Substitutions in a minibinder against RecO

The target is the DNA repair protein RecO from unclassified Anaerolineaceae.

Target sequence: MSRLEKQSNTETVVHYFELRLLDLLKFRPQLCECIDCGKQIIEEDQYFSPLVGGILCPKCGLARAEAWTVDKDVLRYFRHFQRSNWGRLENVVIPEEIEASLGELITRYLTYLLERKLNSPTFLREVRGKYGEKGSQS

Starting binder sequence: DMLRAFMKFQAFMRATGRYEKAYKSGKASGREMERLMNDNIRAALSWKKAALKAERKEEEREEAKEKGNGNN

However plausible, the structures and binding effects described here are predictions, not measurements.

1. Problem: Is predicted binding preserved in the binder's E59→K mutant? Solution: Preserved and improved. On helix 2, E59 hydrogen-bonds to target Q7, whereas K59 forms a salt bridge with target E96, so opposite charges probably help. Binder Y19 also gains a hydrogen bond to target Y131. This mutant becomes the parent, the best design so far and the base for further substitutions.

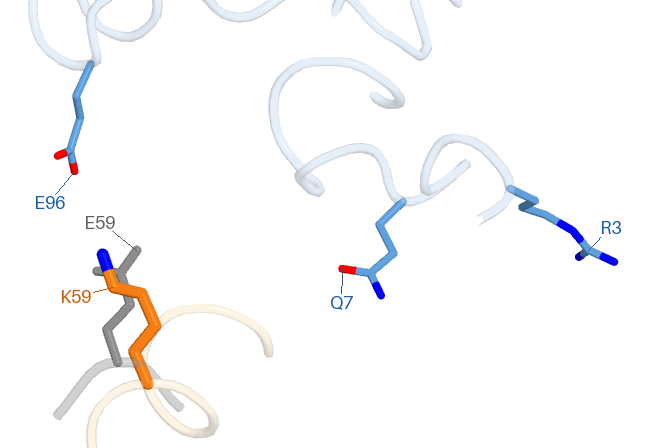
E59→K with target R3, Q7 and E96, showing the old side chain in gray, the new one in orange and target residues in blue. The close-ups each come from a single predicted structure, whose polar contacts are dashed; the discussion ignores those that don't recur across predictions.

2. Problem: Does the F12→Y mutant outperform the parent in predicted binding? Solution: No, it underperforms badly. F12, on helix 1, rests against target F17 and L21, but the mutant cannot be reliably placed on the target. The added hydroxyl may be costly to bury against these nonpolar side chains. F12 stays.

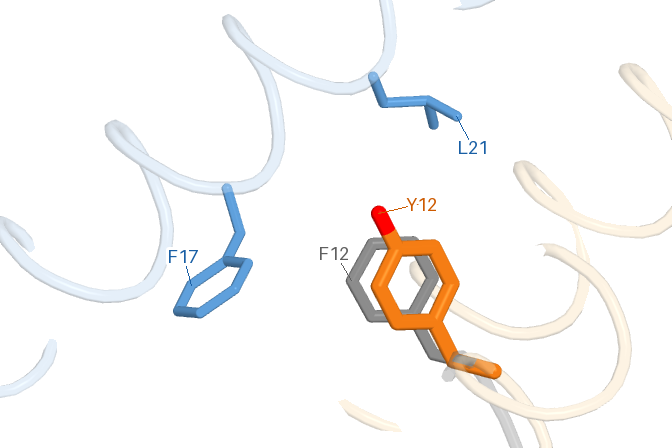
F12→Y laid onto the parent's pose, with target F17 and L21.

3. Problem: Are S29→G and W47→F together expected to make the binder stick better? Solution: No, they worsen predicted binding and are dropped. Loop position 29 makes no stable target contact either way. On helix 2, W47 covers target V13, V14 and F17, while F47 reaches only V14. The smaller ring plausibly explains the loss, though a more flexible loop could contribute.

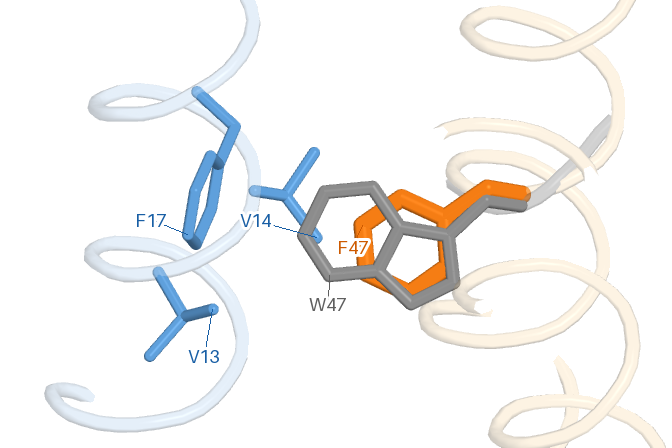
W47→F with target V13, V14 and F17.

4. Problem: If E34→I is introduced, does predicted binding go down? Solution: No, it goes up. On helix 2, E34 lies against target L124, and I34 extends that contact to F123 and V127. A nonpolar side chain likely suits this hydrophobic patch better than a carboxylate. Although binder Y19 loses its hydrogen bond to target Y131, and binder M37 its contact with target L25, this is the new parent.

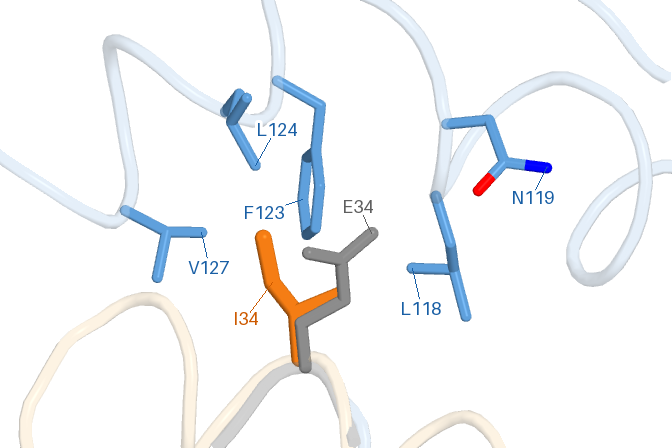
E34→I with target L118, N119, F123, L124 and V127.

5. Problem: Is the mutant with I34→V and N38→W predicted to bind worse than the parent? Solution: Yes, far worse. These helix 2 residues meet target F123, L124 and V127 (I34) and L114 (N38) in the parent, but the mutant has no convincing bound arrangement. Tryptophan may be too bulky, although this pair alone cannot assign blame. The parent stands.

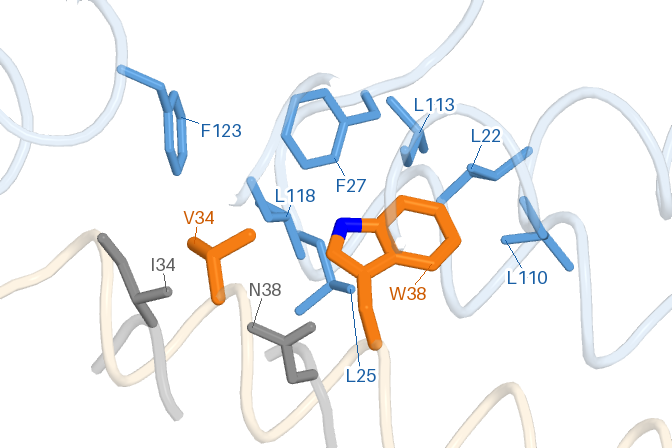
I34→V and N38→W laid onto the parent's pose, with target L22, L25, F27, L110, L113, L118 and F123.

6. Problem: Rate F9→L for predicted binding: helps, hurts or neutral? Solution: It hurts greatly. F9, on helix 1, sits against target F17. L9 has no lasting target contact, and binder M13 loses its hold on F17 too. Leucine is hydrophobic but seems to lack the reach or flat face needed here, so F9 is kept.

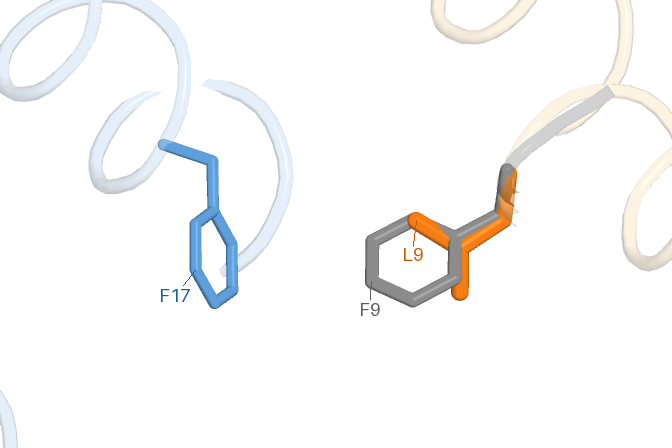
F9→L with target F17.

7. Problem: Is predicted binding preserved with Y19→W and L52→H? Solution: No, it is sharply reduced, and neither is kept. On helix 1, W19 meets target L24 and L25 just as Y19 does. On helix 2, H52 retains the contact with target E11 and adds a hydrogen bond to it. These contacts do not explain the loss.

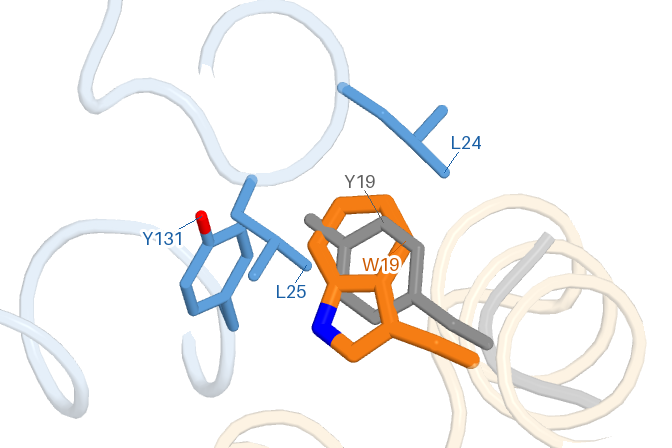
Y19→W with target L24, L25 and Y131.

8. Problem: Does the Y23→V mutant outperform the parent in modelled binding? Solution: No, they perform alike. Y23, on helix 1, leans on target Y131, while V23 only grazes Y131 and Q137. The ring's contact appears dispensable, but with no gain the parent keeps Y23.

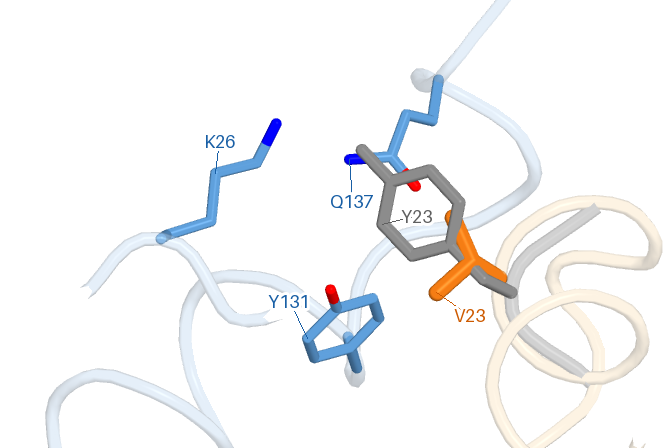
Y23→V with target K26, Y131 and Q137.

9. Problem: Are N38→Q and A44→K predicted to tighten binding? Solution: No, they make it much worse and are discarded. On the parent's helix 2, N38 contacts target L114 and A44 just brushes target L21, whereas the mutant's placement is uncertain. A long, charged lysine may not fit where alanine does, but its effect is not separated from that of Q38.

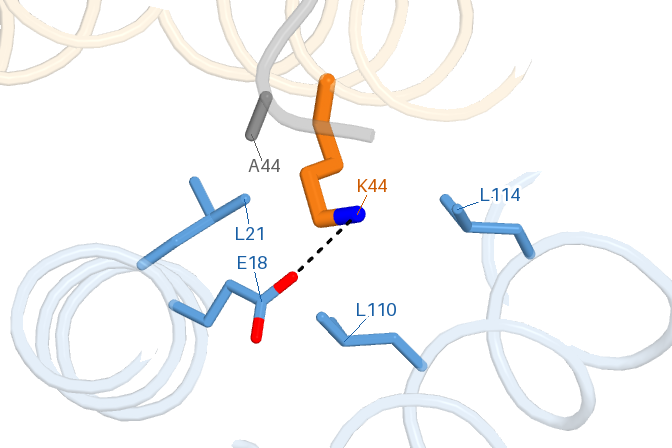
A44→K with target E18, L21, L110 and L114.

10. Problem: If I34→V and N38→K are introduced, does predicted binding fall? Solution: No, it rises, and this mutant becomes the parent. V34 keeps target L124 and V127 but gives up F123. K38 retains target L114, adds L118 and hydrogen-bonds to N119, as suits a flexible carbon chain with a polar tip. Mutant 5 differs only in having W38, so lysine is clearly favored over tryptophan there. The separate effect of V34 is unknown.

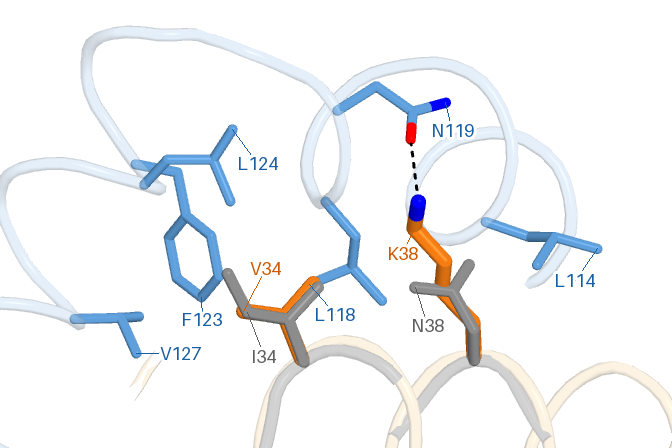
I34→V and N38→K with target L114, L118, N119, F123, L124 and V127.

11. Problem: Is the G30→P mutant expected to bind worse than the parent? Solution: No, they are comparable. G30 makes only glancing contact with target V127 and Y131, while P30 settles against V127 and R128. Proline is probably tolerated because this position begins helix 2, but the closer contact brings no clear benefit. G30 remains.

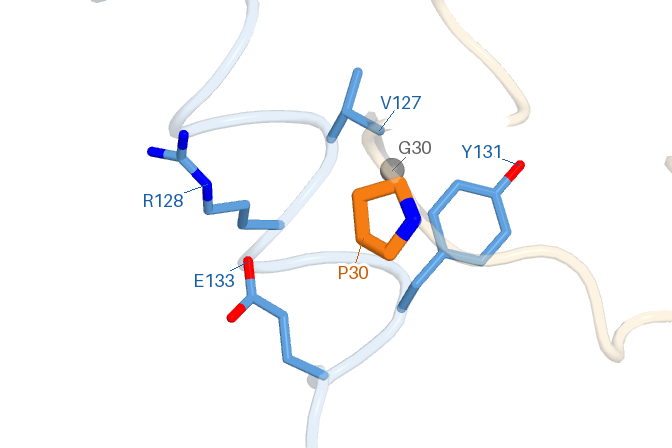
G30→P with target V127, R128, Y131 and E133.

12. Problem: Rate G26→T with M33→W for predicted binding: helps, hurts or neutral? Solution: The pair hurts severely and is dropped. In the parent, loop residue G26 skims target G135, and M33 on helix 2 rests on target Y131. The mutant yields no dependable complex. Threonine could strain the loop, or tryptophan could crowd the interface.

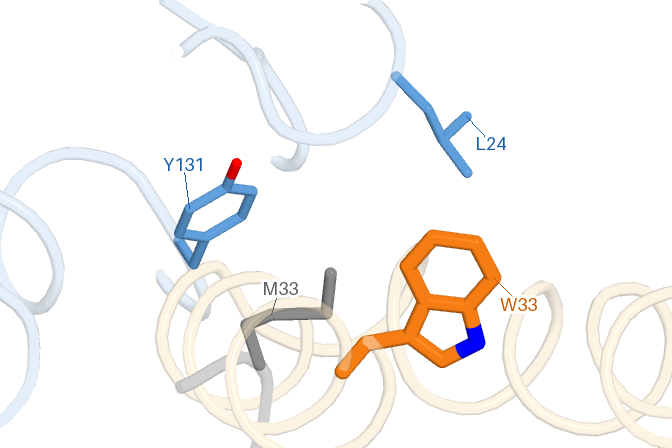
M33→W laid onto the parent's pose, with target L24 and Y131.

13. Problem: Is predicted binding preserved in the M37→I mutant? Solution: Yes, essentially. On helix 2, M37 contacts target L118 and F123, while I37 contacts L25 and L118. Binder Y19 gains a hydrogen bond to the target's L24 backbone and binder I41 reaches target L113, but binder E55 comes near the like charge of target E11. These shifts may roughly cancel. M37 stays.

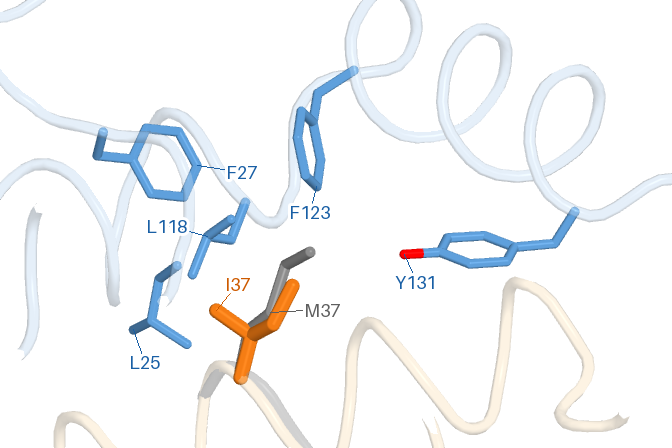
M37→I with target L25, F27, L118, F123 and Y131.

14. Problem: Does the R31→Q mutant outperform the parent in computed binding? Solution: No, the two are level. R31, on helix 2, has no consistent target contact, and Q31 scarcely reaches target R128. Binder Y23 also loses contact with target K26. Position 31 seems peripheral, and the parent is unchanged.

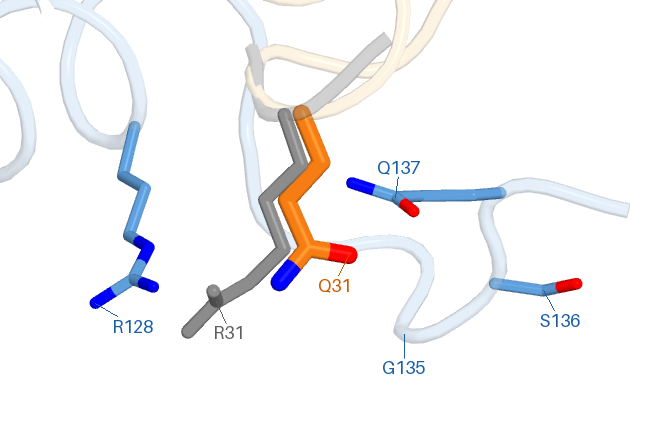
R31→Q with target R128, G135, S136 and Q137.

15. Problem: Are M37→E and L52→I expected to make the binder stick better? Solution: No, predicted binding is far worse, so neither is retained. In the parent, M37 meets target L118 and F123, and L52 meets target E11, but no trustworthy fit emerges for the mutant. Since nonpolar isoleucine is tolerated at 37, burying a charge there is a likely cause, though I52 may share the blame.

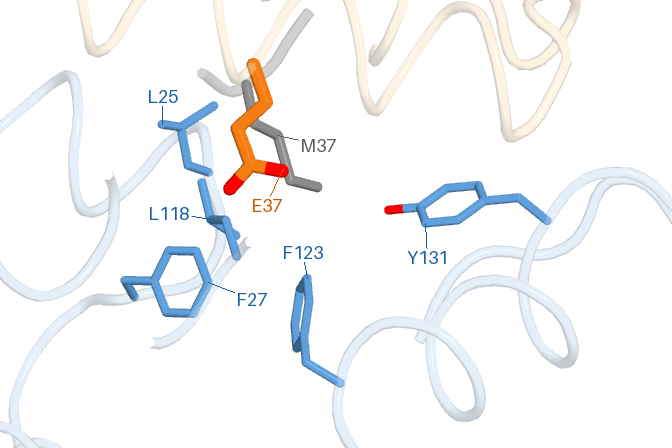
M37→E laid onto the parent's pose, with target L25, F27, L118, F123 and Y131.

16. Problem: If S29→I is introduced, does predicted binding go down? Solution: Yes, it drops steeply. S29 has only faint contact with target Y131, yet the mutant has no well-defined position on the target. So slight a contact hardly explains this, and the binder's loop may instead be unable to accommodate a larger, branched side chain. S29 is kept.

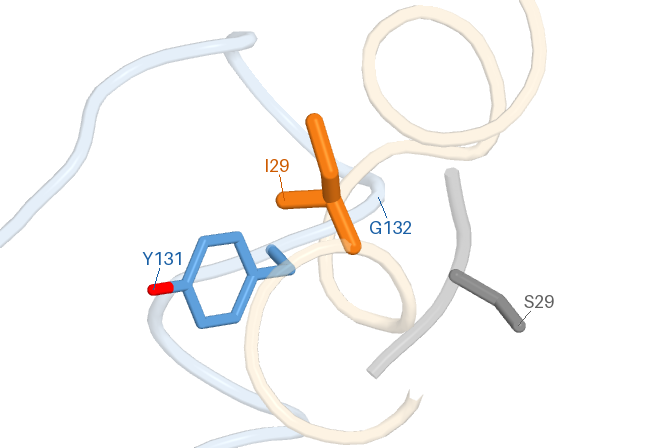
S29→I laid onto the parent's pose, with target Y131 and G132.

17. Problem: Is the E55→K mutant predicted to bind worse than the parent? Solution: No, they are comparable. On helix 2, E55 touches target T10 and hydrogen-bonds to its backbone. K55 lies against T10 and E11 and trades that bond for a salt bridge with E11, while binder Y23 loses target K26. The exchange appears about even, and E55 remains.

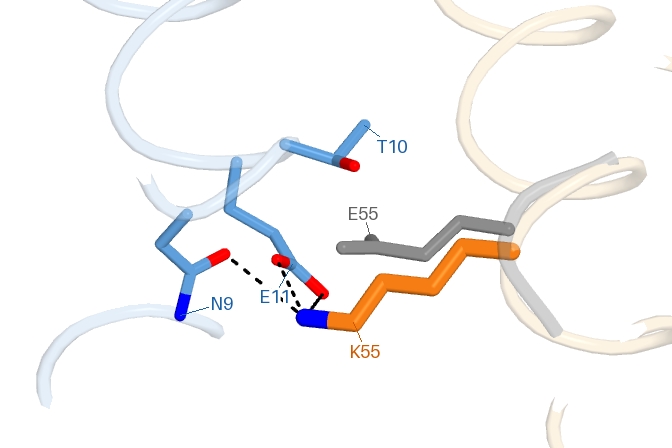
E55→K with target N9, T10 and E11.

18. Problem: Rate S29→V with K38→A for predicted binding: helps, hurts or neutral? Solution: The pair hurts badly, and the parent stands. The mutant cannot be positioned with confidence. Alanine is too short to reproduce the contacts of K38 with target L114, L118 and N119. Valine, replacing the serine beside target Y131, is branched like the isoleucine of mutant 16. Either substitution could be responsible.

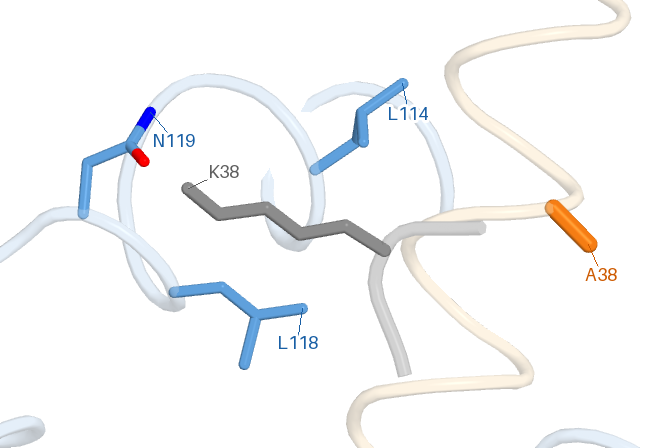
K38→A laid onto the parent's pose, with target L114, L118 and N119.

19. Problem: Is predicted binding preserved in the Y23→Q mutant? Solution: Yes, essentially. In this parent Y23 rests on target K26, whereas Q23 only brushes L24, K26 and Y131. Binder E55 loses its hydrogen bond to the target's T10 backbone and nears the like-charged target E11. As with valine, the ring at 23 seems unnecessary, but the parent is retained.

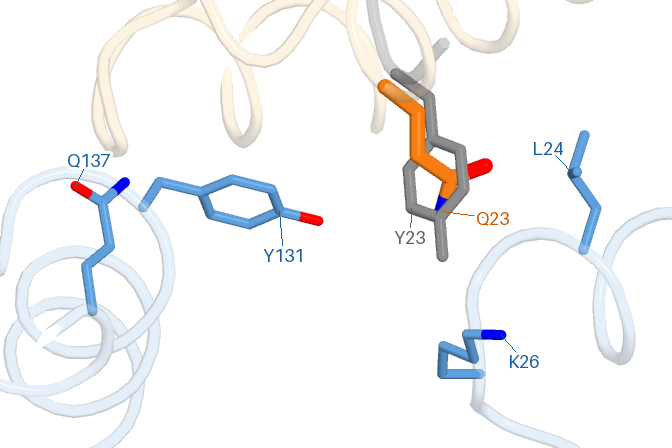
Y23→Q with target L24, K26, Y131 and Q137.

The best design overall is mutant 10, which carries E34→V, N38→K and E59→K relative to the start. It is predicted to bind far better than the starting binder, and its interface is modelled with confidence.

Final binder sequence: DMLRAFMKFQAFMRATGRYEKAYKSGKASGREMVRLMKDNIRAALSWKKAALKAERKEKEREEAKEKGNGNN

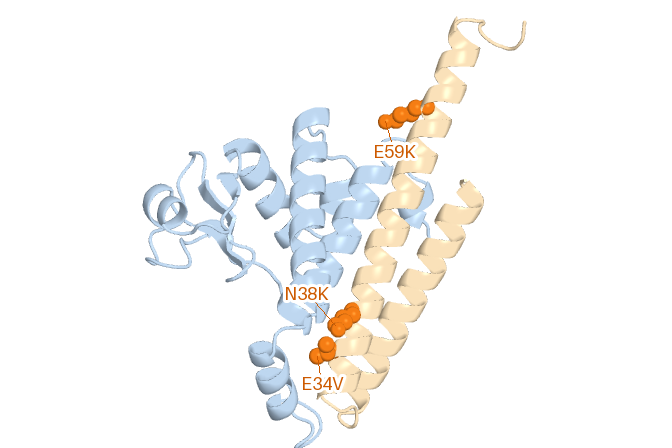
The whole final complex, with the target in pale blue, the binder in pale orange and side chains that differ from the start as orange spheres.

The predictions favor a broad hydrophobic interface in which binder F9, F12 and W47 surround target F17. Phenylalanine is strongly preferred to leucine at 9 and tyrosine at 12, and tryptophan is probably preferable to phenylalanine at 47. Binder Y19 covers target L24 and L25, binder I41 and L45 meet target L110, and binder K48 forms a salt bridge with target E18, though no mutant isolates their contributions.

On helix 2, the predictions also favor nonpolar side chains at 34 (valine or isoleucine) and 37 (methionine or isoleucine), lysine at 38 alongside V34, and a positive charge at 59 near target E96. Binder positions 23, 30, 31 and 55 accept the alternatives tried. Isoleucine at loop position 29 is best avoided. Paired substitutions suggest, less certainly, avoiding valine there too, along with a negative charge at 37, tryptophan at 33 or 38, and lysine at 44.